The binder covers a surface of pyruvate synthase made of an exposed strand rich in aromatic side chains, the neighbouring end of a helix, and loops bearing glycines and arginines.

Target sequence: MIEIRIHGRGGQGAVTSSKLAGLAASIEGKYGQGLPFYGFERRGAPVEVYLRFDERPILVSSRVYEPDGIIVLDPILAELEGVVAQGLREGGFAVLNTLKDPGEIGYAGRLSRVAAVDATGIALKTLGQPITNTAILGAFARATDVVKLSSLEEAVRQILPGRFHGANIEALRTAYDETRVREM

Starting minibinder, 66 residues: NKELEAFLESLVGETEVIDADTDDGDEADRIVFELRDDYEGYNILLFFSNGKYYIVFVKIEEPFKQ

The predicted pose of the binder on its target:
Amino acid sequence: MIEIRIHGRGGQGAVTSSKLAGLAASIEGKYGQGLPFYGFERRGAPVEVYLRFDERPILVSSRVYEPDGIIVLDPILAELEGVVAQGLREGGFAVLNTLKDPGEIGYAGRLSRVAAVDATGIALKTLGQPITNTAILGAFARATDVVKLSSLEEAVRQILPGRFHGANIEALRTAYDETRVREM
Amino acid sequence: NKELEAFLESLVGETEVIDADTDDGDEADRIVFELRDDYEGYNILLFFSNGKYYIVFVKIEEPFKQ
């Protein structure tokens, strides 16, 4: 089982990101589960999604305290190690919406893989809005291959209204191509 | 709804449930933020079952069973 914590703010599409990722896993014959959580937190992380993938059915309904990886939708949150990297396992991965290079991230040195993409800029170009949910999944596919880009494209076609397919598929592909990955 | 009942039983503390009546995750997120001020001190979960989201409010710091 791979356990991932998504960090975002309201309106950034974290819930839809988890639904797309879960369906992409199902298209590949795997199991994916997303559990959105809106905690009463004083640390400025208004939305967390507990995302799990496995070859077997997922029977867990809990917080992800020690993630194997993180996905960070918000560029300000990406800088907050105490919030987004809490319990992140050594040798894990991070997929970050940031203009910084992967090596400039303060917690990168203890990870096996750090991926950086300007998901906000890509969303503005493709969608006309700074909604980063599909672009960040393109970076996730590039960095980890937990789910494939082609499966994410199909998930977009099944979940999103038809008028949004072209722009969101472009966002996925652009992010996949532009993601900078540092492996350790 | 058998899946929802099982999910609620996995939680600790009293729960309130609102049927969001949508399969759109962005709409479900907006509904949570509209309701959040009326549920001060609650943790909130979204549970997808039977083709739609349910908003689950739980007034406890650690709602998940160990």

All structures and binding effects described here are computed predictions, not measurements. Each variant is made from the template, meaning the best design so far, and compared with it. Changed residues always belong to the binder.

## Variant 1

Q: Asp26, in the binder's second helix, hydrogen-bonds to target Thr16 through both backbone and side chain. Classify Asp26 to Met as affinity-enhancing, affinity-reducing or neutral.

A: Strongly affinity-reducing, by prediction. No reliable bound arrangement emerges, perhaps because methionine cannot replace the carboxylate's hydrogen bond.

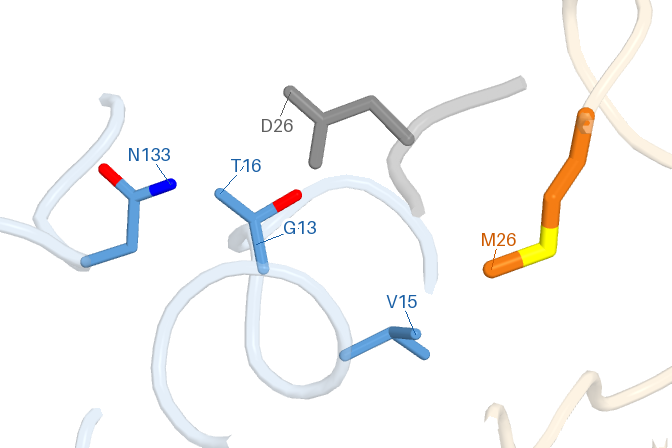
Asp26 to Met, overlaid on the template's pose near target Val15 and Thr16, with the old side chain gray, the new one orange and target residues blue. Only one of the repeated predictions is pictured each time, with dashes for its possible hydrogen bonds; a bond that most other predictions lack is treated as absent in the text.

## Variant 2

Q: Tyr53, in the binder's third strand, rests against target Val15. What happens to binding with Tyr53 to Glu?

A: Predicted binding gets much weaker, and the binder's placement becomes uncertain. A charged group is probably a poor substitute for a ring against valine.

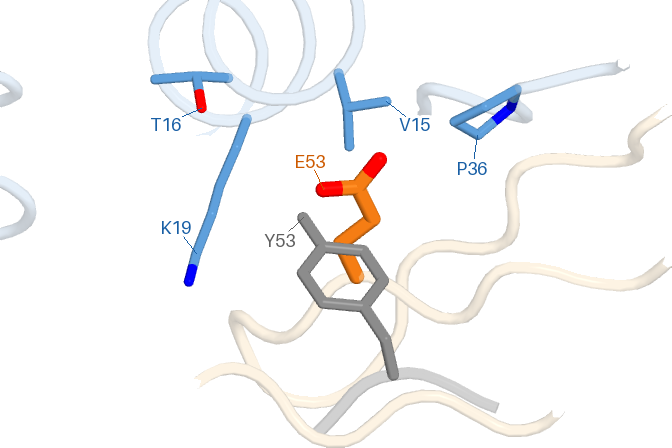
Tyr53 to Glu, overlaid on the template's pose near target Val15 and Lys19.

## Variant 3

Q: In a binder loop, Asp23 makes a backbone hydrogen bond to target Lys19, and Asp24 grazes target Thr16. Would Asp23 to Glu with Asp24 to Gln disrupt binding?

A: Yes, severe disruption is predicted, with no dependable pose. The loop may need a short aspartate to hold its shape, though either change could be responsible.

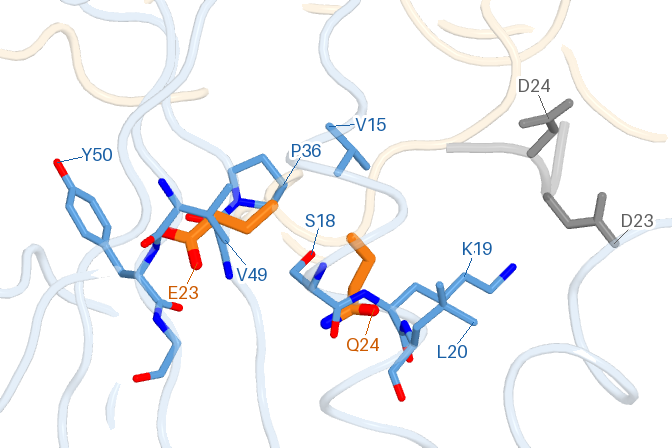
Asp23 to Glu and Asp24 to Gln, overlaid on the template's pose near target Val15 and Lys19.

## Variant 4

Q: Leu46, in the binder's second strand, pairs its backbone with target Pro36 and touches target Val15, Pro36 and Tyr38. Predict the consequence of Leu46 to Val for target engagement.

A: Stronger engagement is predicted, and this becomes the template. Valine gives up target Val15 but keeps the other contacts, while binder Asn43 and Glu61 now meet target Phe40. Branched at its beta carbon, valine favors strand geometry and may steady the pairing.

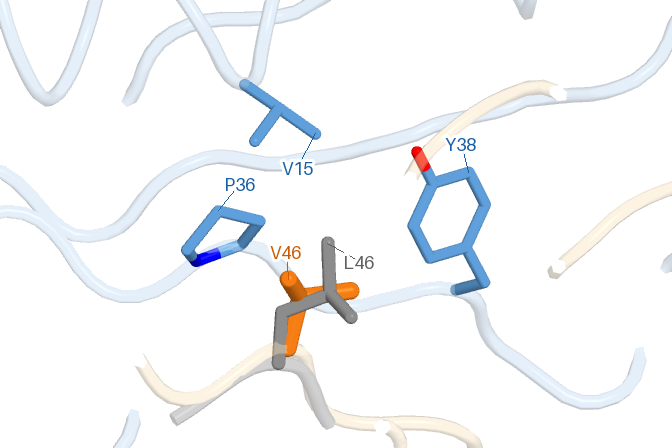
Leu46 to Val beside target Val15, Pro36 and Tyr38.

## Variant 5

Q: Asp29, in the binder's second helix, hydrogen-bonds to the target's Tyr38 and Gly11 backbone; Tyr54, in its third strand, makes no lasting contact. Is Asp29 to Glu with Tyr54 to Phe affinity-enhancing, affinity-reducing or neutral?

A: Affinity-enhancing, as modelled, and both changes carry forward. Glu29 keeps both hydrogen bonds and adds packing against target Gly10 and Tyr38, while Phe54 stays off the interface. Glutamate's extra methylene plausibly improves the fit, but its effect is not isolated.

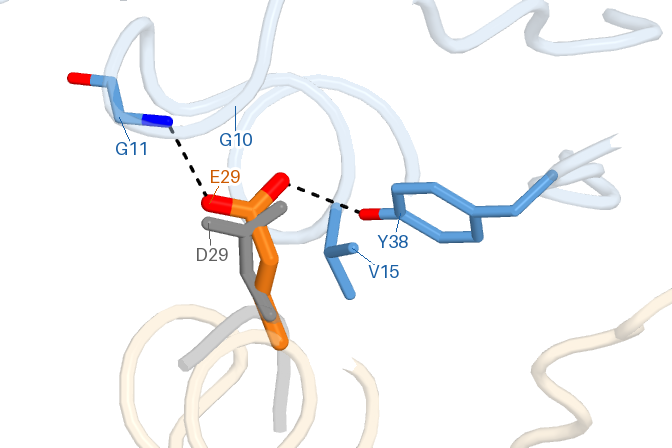
Asp29 to Glu beside target Gly10, Gly11 and Tyr38.

## Variant 6

Q: In the binder's tail, Ile60 brushes target Phe40, and Glu62 forms a salt bridge with target Arg63 and a hydrogen bond to target Tyr65. What happens to binding with Ile60 to Ser and Glu62 to Asp?

A: It is predicted to improve, and both changes join the template. Their contacts persist, binder Pro63 settles on target Phe37, and binder Arg36 bonds to the backbone of target Gly39. Smaller side chains may let the tail lie closer.

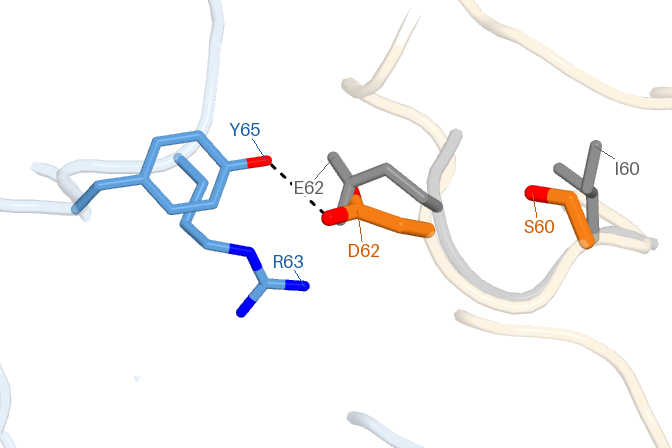
Glu62 to Asp and Ile60 to Ser with target Arg63 and Tyr65.

## Variant 7

Q: Arg36, in the binder's second helix, bonds to target Gly39 and lies against the like-charged target Arg42. Binder Val46 touches target Pro36 and Tyr38. Would Arg36 to Ala with Val46 to Asn disrupt binding?

A: Yes, modelled binding weakens. Ala36 still touches target Arg42 but loses the hydrogen bond, and Asn46 keeps the strand pairing but leaves target Tyr38. These losses may outweigh any relief from charge repulsion.

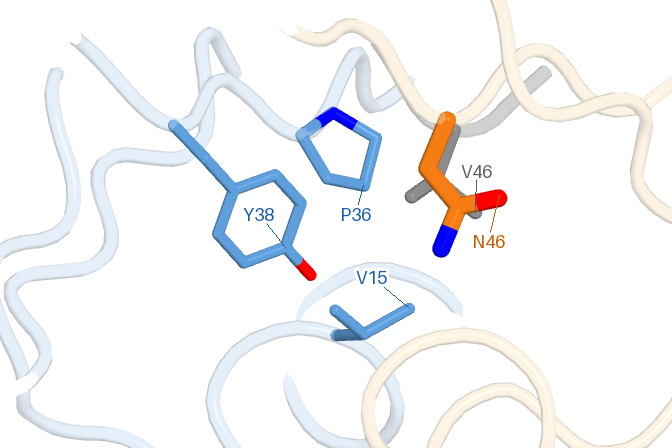
Val46 to Asn beside target Val15, Pro36 and Tyr38.

## Variant 8

Q: Gly25, in the binder's second helix, only skims target Val15 and Thr16. Predict the consequence of Gly25 to Glu for engagement.

A: Weaker engagement is expected. Glutamate packs against both residues and forms a salt bridge with target Lys19, yet binder Asp26 and Arg36 lose their hydrogen bonds to the target. The added bulk may shift the helix, costing more than the new contacts repay.

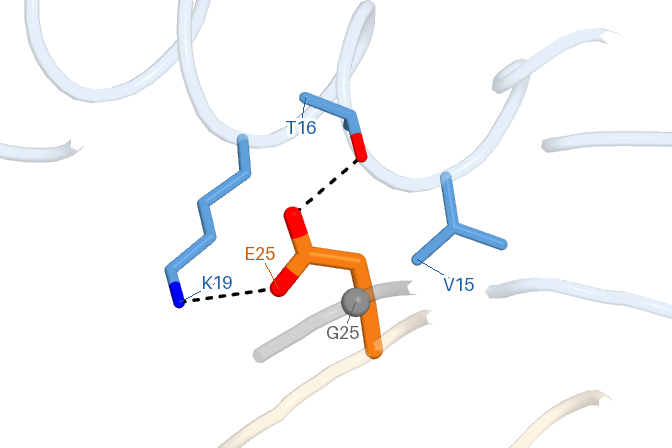
Gly25 to Glu beside target Val15, Thr16 and Lys19.

## Variant 9

Q: Binder Glu29 engages target Gly10, Gly11 and Tyr38, while Ile44, in the second strand, holds that tyrosine through packing and backbone pairing. Classify Glu29 to Arg with Ile44 to Phe as affinity-enhancing, affinity-reducing or neutral.

A: The prediction is sharply affinity-reducing, with no trustworthy pose. Arginine cannot accept hydrogen bonds as a carboxylate does, and phenylalanine may crowd the tyrosine; either could explain the loss.

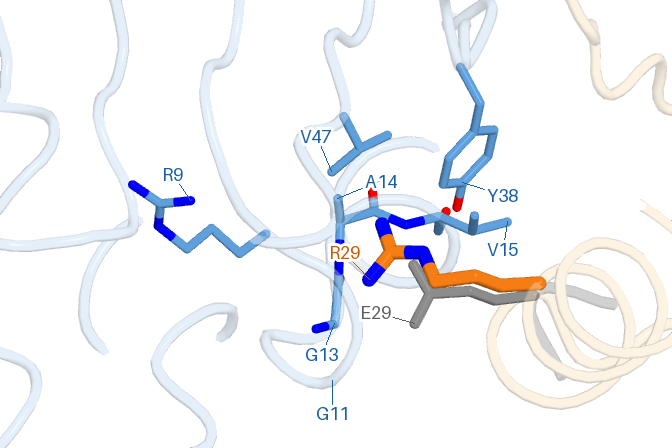
Glu29 to Arg, overlaid on the template's pose near target Gly11 and Tyr38.

## Variant 10

Q: In the binder's second strand, Asn43 touches target Phe37 and Phe40, and Ile44 pairs with target Tyr38. What happens to binding with Asn43 to Ala and Ile44 to Leu?

A: Computed binding gets much weaker. Both positions keep their partners, so the contacts do not explain the drop.

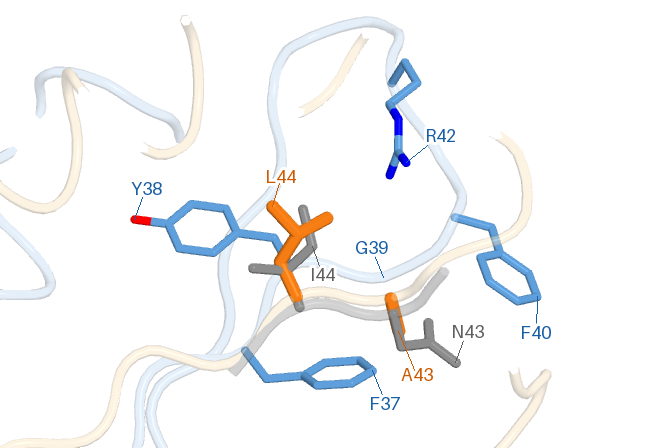
Asn43 to Ala and Ile44 to Leu beside target Phe37, Tyr38 and Phe40.

## Variant 11

Q: Binder Val46 touches target Pro36 and Tyr38, and Phe64, in the tail, nestles among target Leu35, Phe37, Tyr50, Ser62 and Arg63. Would Val46 to Leu with Phe64 to Leu disrupt binding?

A: Yes, weaker binding is predicted. Leu46 regains target Val15, while Leu64 loses target Phe37. This fits the earlier preference for valine, and the missing ring may add to the cost.

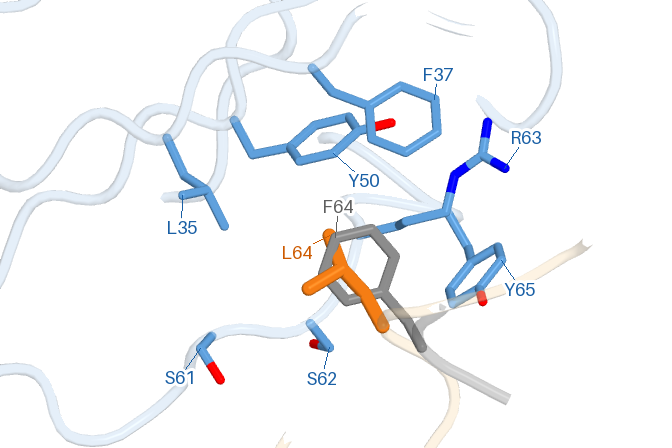
Phe64 to Leu beside target Leu35, Phe37, Tyr50 and Arg63.

## Variant 12

Q: Binder Asp62 bonds with target Arg63 and Tyr65, and binder Pro63 rests on target Phe37. Predict the consequence of Asp62 to Glu with Pro63 to Ile.

A: Modelled engagement is weaker. Ile63 still meets target Phe37, but Glu62 loses steady contact, and binder Phe64 leaves target Phe37 and Tyr50. Glutamate made its bonds earlier with proline beside it, so proline's rigidity may help position the tail.

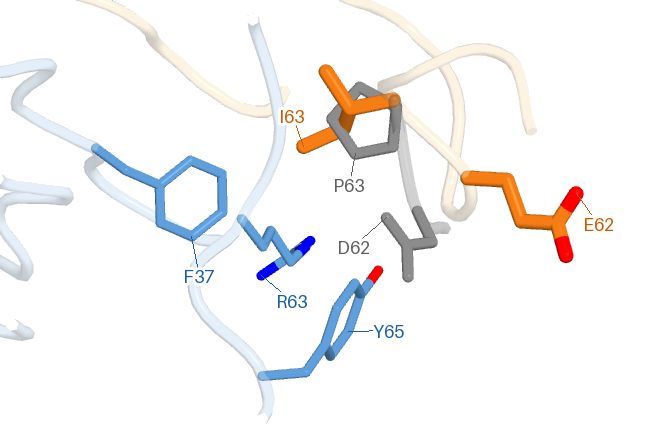
Pro63 to Ile and Asp62 to Glu beside target Phe37, Arg63 and Tyr65.

## Variant 13

Q: Binder Glu29 contacts target Gly10, Gly11 and Tyr38, and binder Asp62 holds target Arg63 and Tyr65. Is Glu29 to Asp with Asp62 to Pro affinity-enhancing, affinity-reducing or neutral?

A: Affinity-reducing, by prediction. Asp29 keeps the hydrogen bonds without the packing, and Pro62 merely grazes target Tyr65. Binder Glu61 takes over the salt bridge, apparently without making up for these losses.

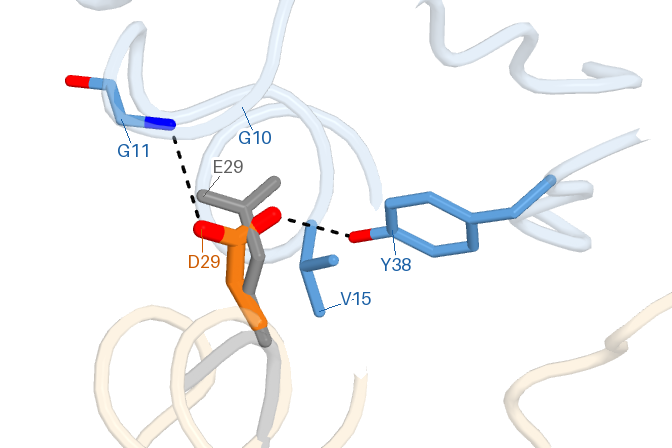
Glu29 to Asp beside target Gly10, Gly11 and Tyr38.

## Variant 14

Q: Phe33, in the binder's second helix, sits against target Gly10, Tyr38 and Ala45, and binder Pro63 against target Phe37. What happens to binding with Phe33 to Tyr and Pro63 to Ala?

A: It is predicted to get much weaker. Tyr33 loses target Ala45, and Ala63 hardly reaches target Phe37. The hydroxyl may fit poorly, the tail may loosen, or both.

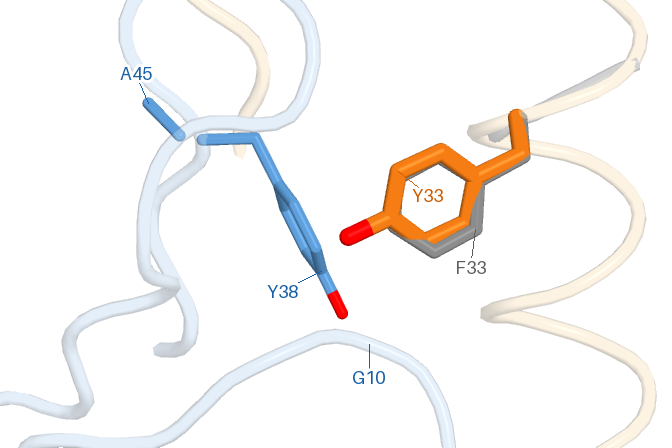
Phe33 to Tyr beside target Gly10, Tyr38 and Ala45.

## Variant 15

Q: Binder Gly25 skims target Val15 and Thr16, and binder Arg36 contacts target Gly39 and Arg42. Would Gly25 to Ser with Arg36 to Lys disrupt binding?

A: No, predicted binding is about the same, and the template stays. Ser25 packs against both residues and hydrogen-bonds to target Thr16, while Lys36 trades the bond to target Gly39 for a backbone bond to target Arg42. Both changes may be tolerated, or their effects may cancel.

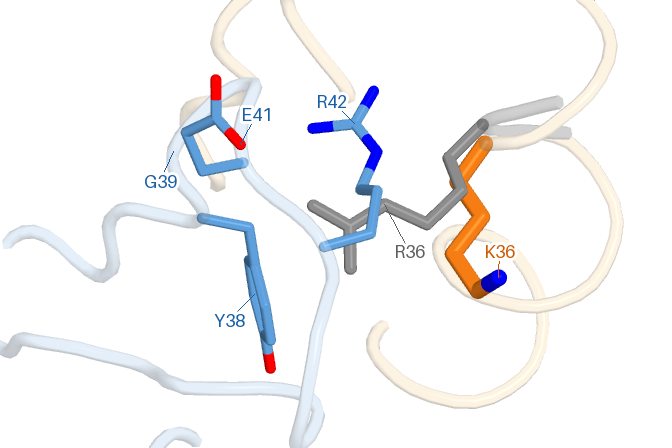
Arg36 to Lys beside target Gly39 and Arg42.

## Variant 16

Q: Binder Asp26 hydrogen-bonds to target Thr16, and Leu45, in the second strand, lies against target Leu35 and Phe37. Predict the consequence of Asp26 to Glu with Leu45 to Tyr.

A: Far weaker engagement is expected, and the binder cannot be placed reliably. Both replacements are larger, so either may overfill its site.

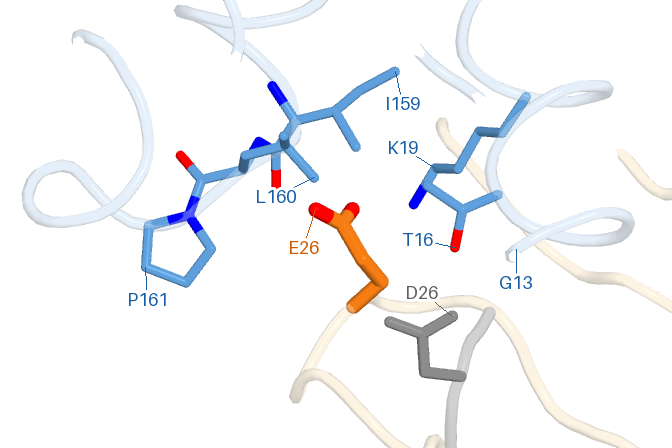
Asp26 to Glu, overlaid on the template's pose near target Gly13 and Thr16.

## Variant 17

Q: Binder Glu29 bonds to target Gly11 and Tyr38, and binder Val46 touches target Pro36 and Tyr38. Classify Glu29 to Leu with Val46 to Thr as affinity-enhancing, affinity-reducing or neutral.

A: Strongly affinity-reducing, as computed, with no convincing complex. Leucine cannot make the acid's hydrogen bonds, and threonine brings a hydroxyl to a nonpolar contact; either may contribute.

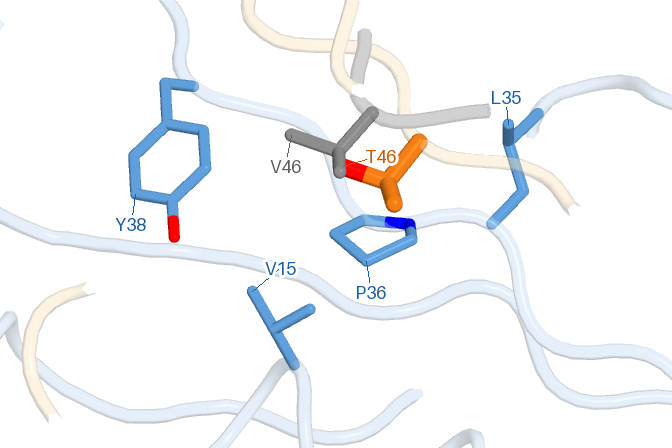
Val46 to Thr, overlaid on the template's pose near target Pro36 and Tyr38.

## Variant 18

Q: Binder Leu45 and Phe64 both touch target Leu35 and Phe37, with Phe64 also reaching target Tyr50, Ser62 and Arg63. What happens to binding with Leu45 to Pro and Phe64 to Leu?

A: Predicted binding gets weaker. Leu64 keeps its partners, but Pro45 loses target Leu35, and binder Asp26 loses its bond to target Thr16. Proline may distort the strand, though the changes are not tested apart.

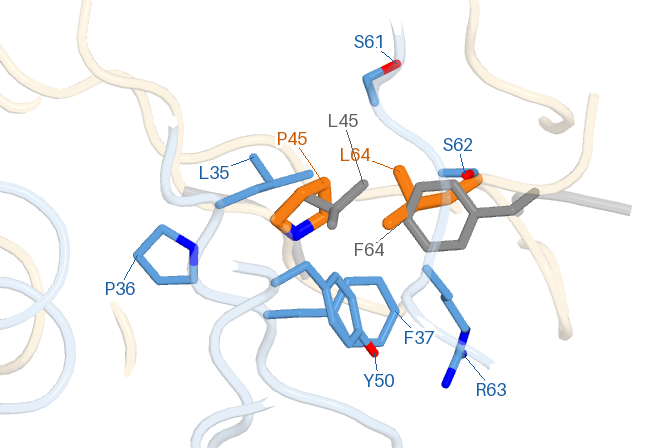
Phe64 to Leu and Leu45 to Pro beside target Leu35, Phe37 and Tyr50.

## What the target wants

The best design is variant 6, predicted to bind far better than the start and with a confidently modelled interface. It carries Asp29 to Glu, Leu46 to Val, Tyr54 to Phe, Ile60 to Ser and Glu62 to Asp.

Final sequence: NKELEAFLESLVGETEVIDADTDDGDEAERIVFELRDDYEGYNILVFFSNGKYFIVFVKSEDPFKQ

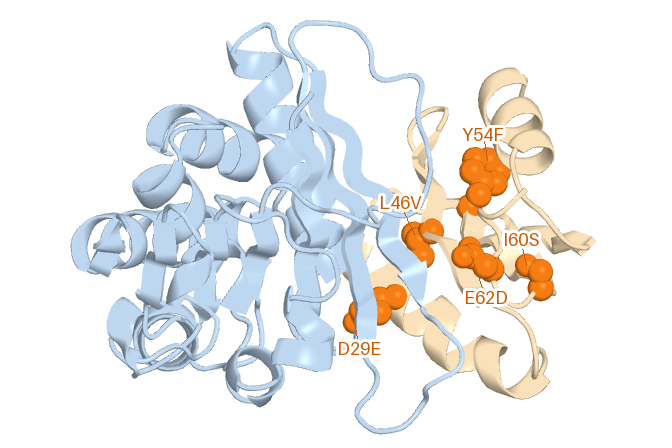
The final complex, with the target pale blue, the binder pale orange and side chains that differ from the start as orange spheres.

The predictions favor a binder strand that pairs with target Pro36 and Tyr38 through beta-branched, nonpolar Val46 and Ile44, with binder Asn43 and Leu45 covering target Phe37. In the binder's second helix, they favor a short acid at 26 for target Thr16, glutamate at 29 for target Gly11 and Tyr38, phenylalanine at 33, a small residue at 25 and a long basic one at 36. Binder Tyr53 supplies a ring against target Val15. In the tail, they favor Asp62 facing target Arg63 and Tyr65, followed by rigid Pro63 and aromatic Phe64.

The predictions disfavor removing the acids at binder positions 26 and 29, lengthening the loop aspartates at 23 and 24, placing glutamate at 25 or 53, putting a polar residue at 46, or introducing rings at 44 and 45. Many of these preferences rest on paired changes, so they are less certain than those tested alone. Even a new salt bridge can accompany weaker predicted binding when existing hydrogen bonds are lost.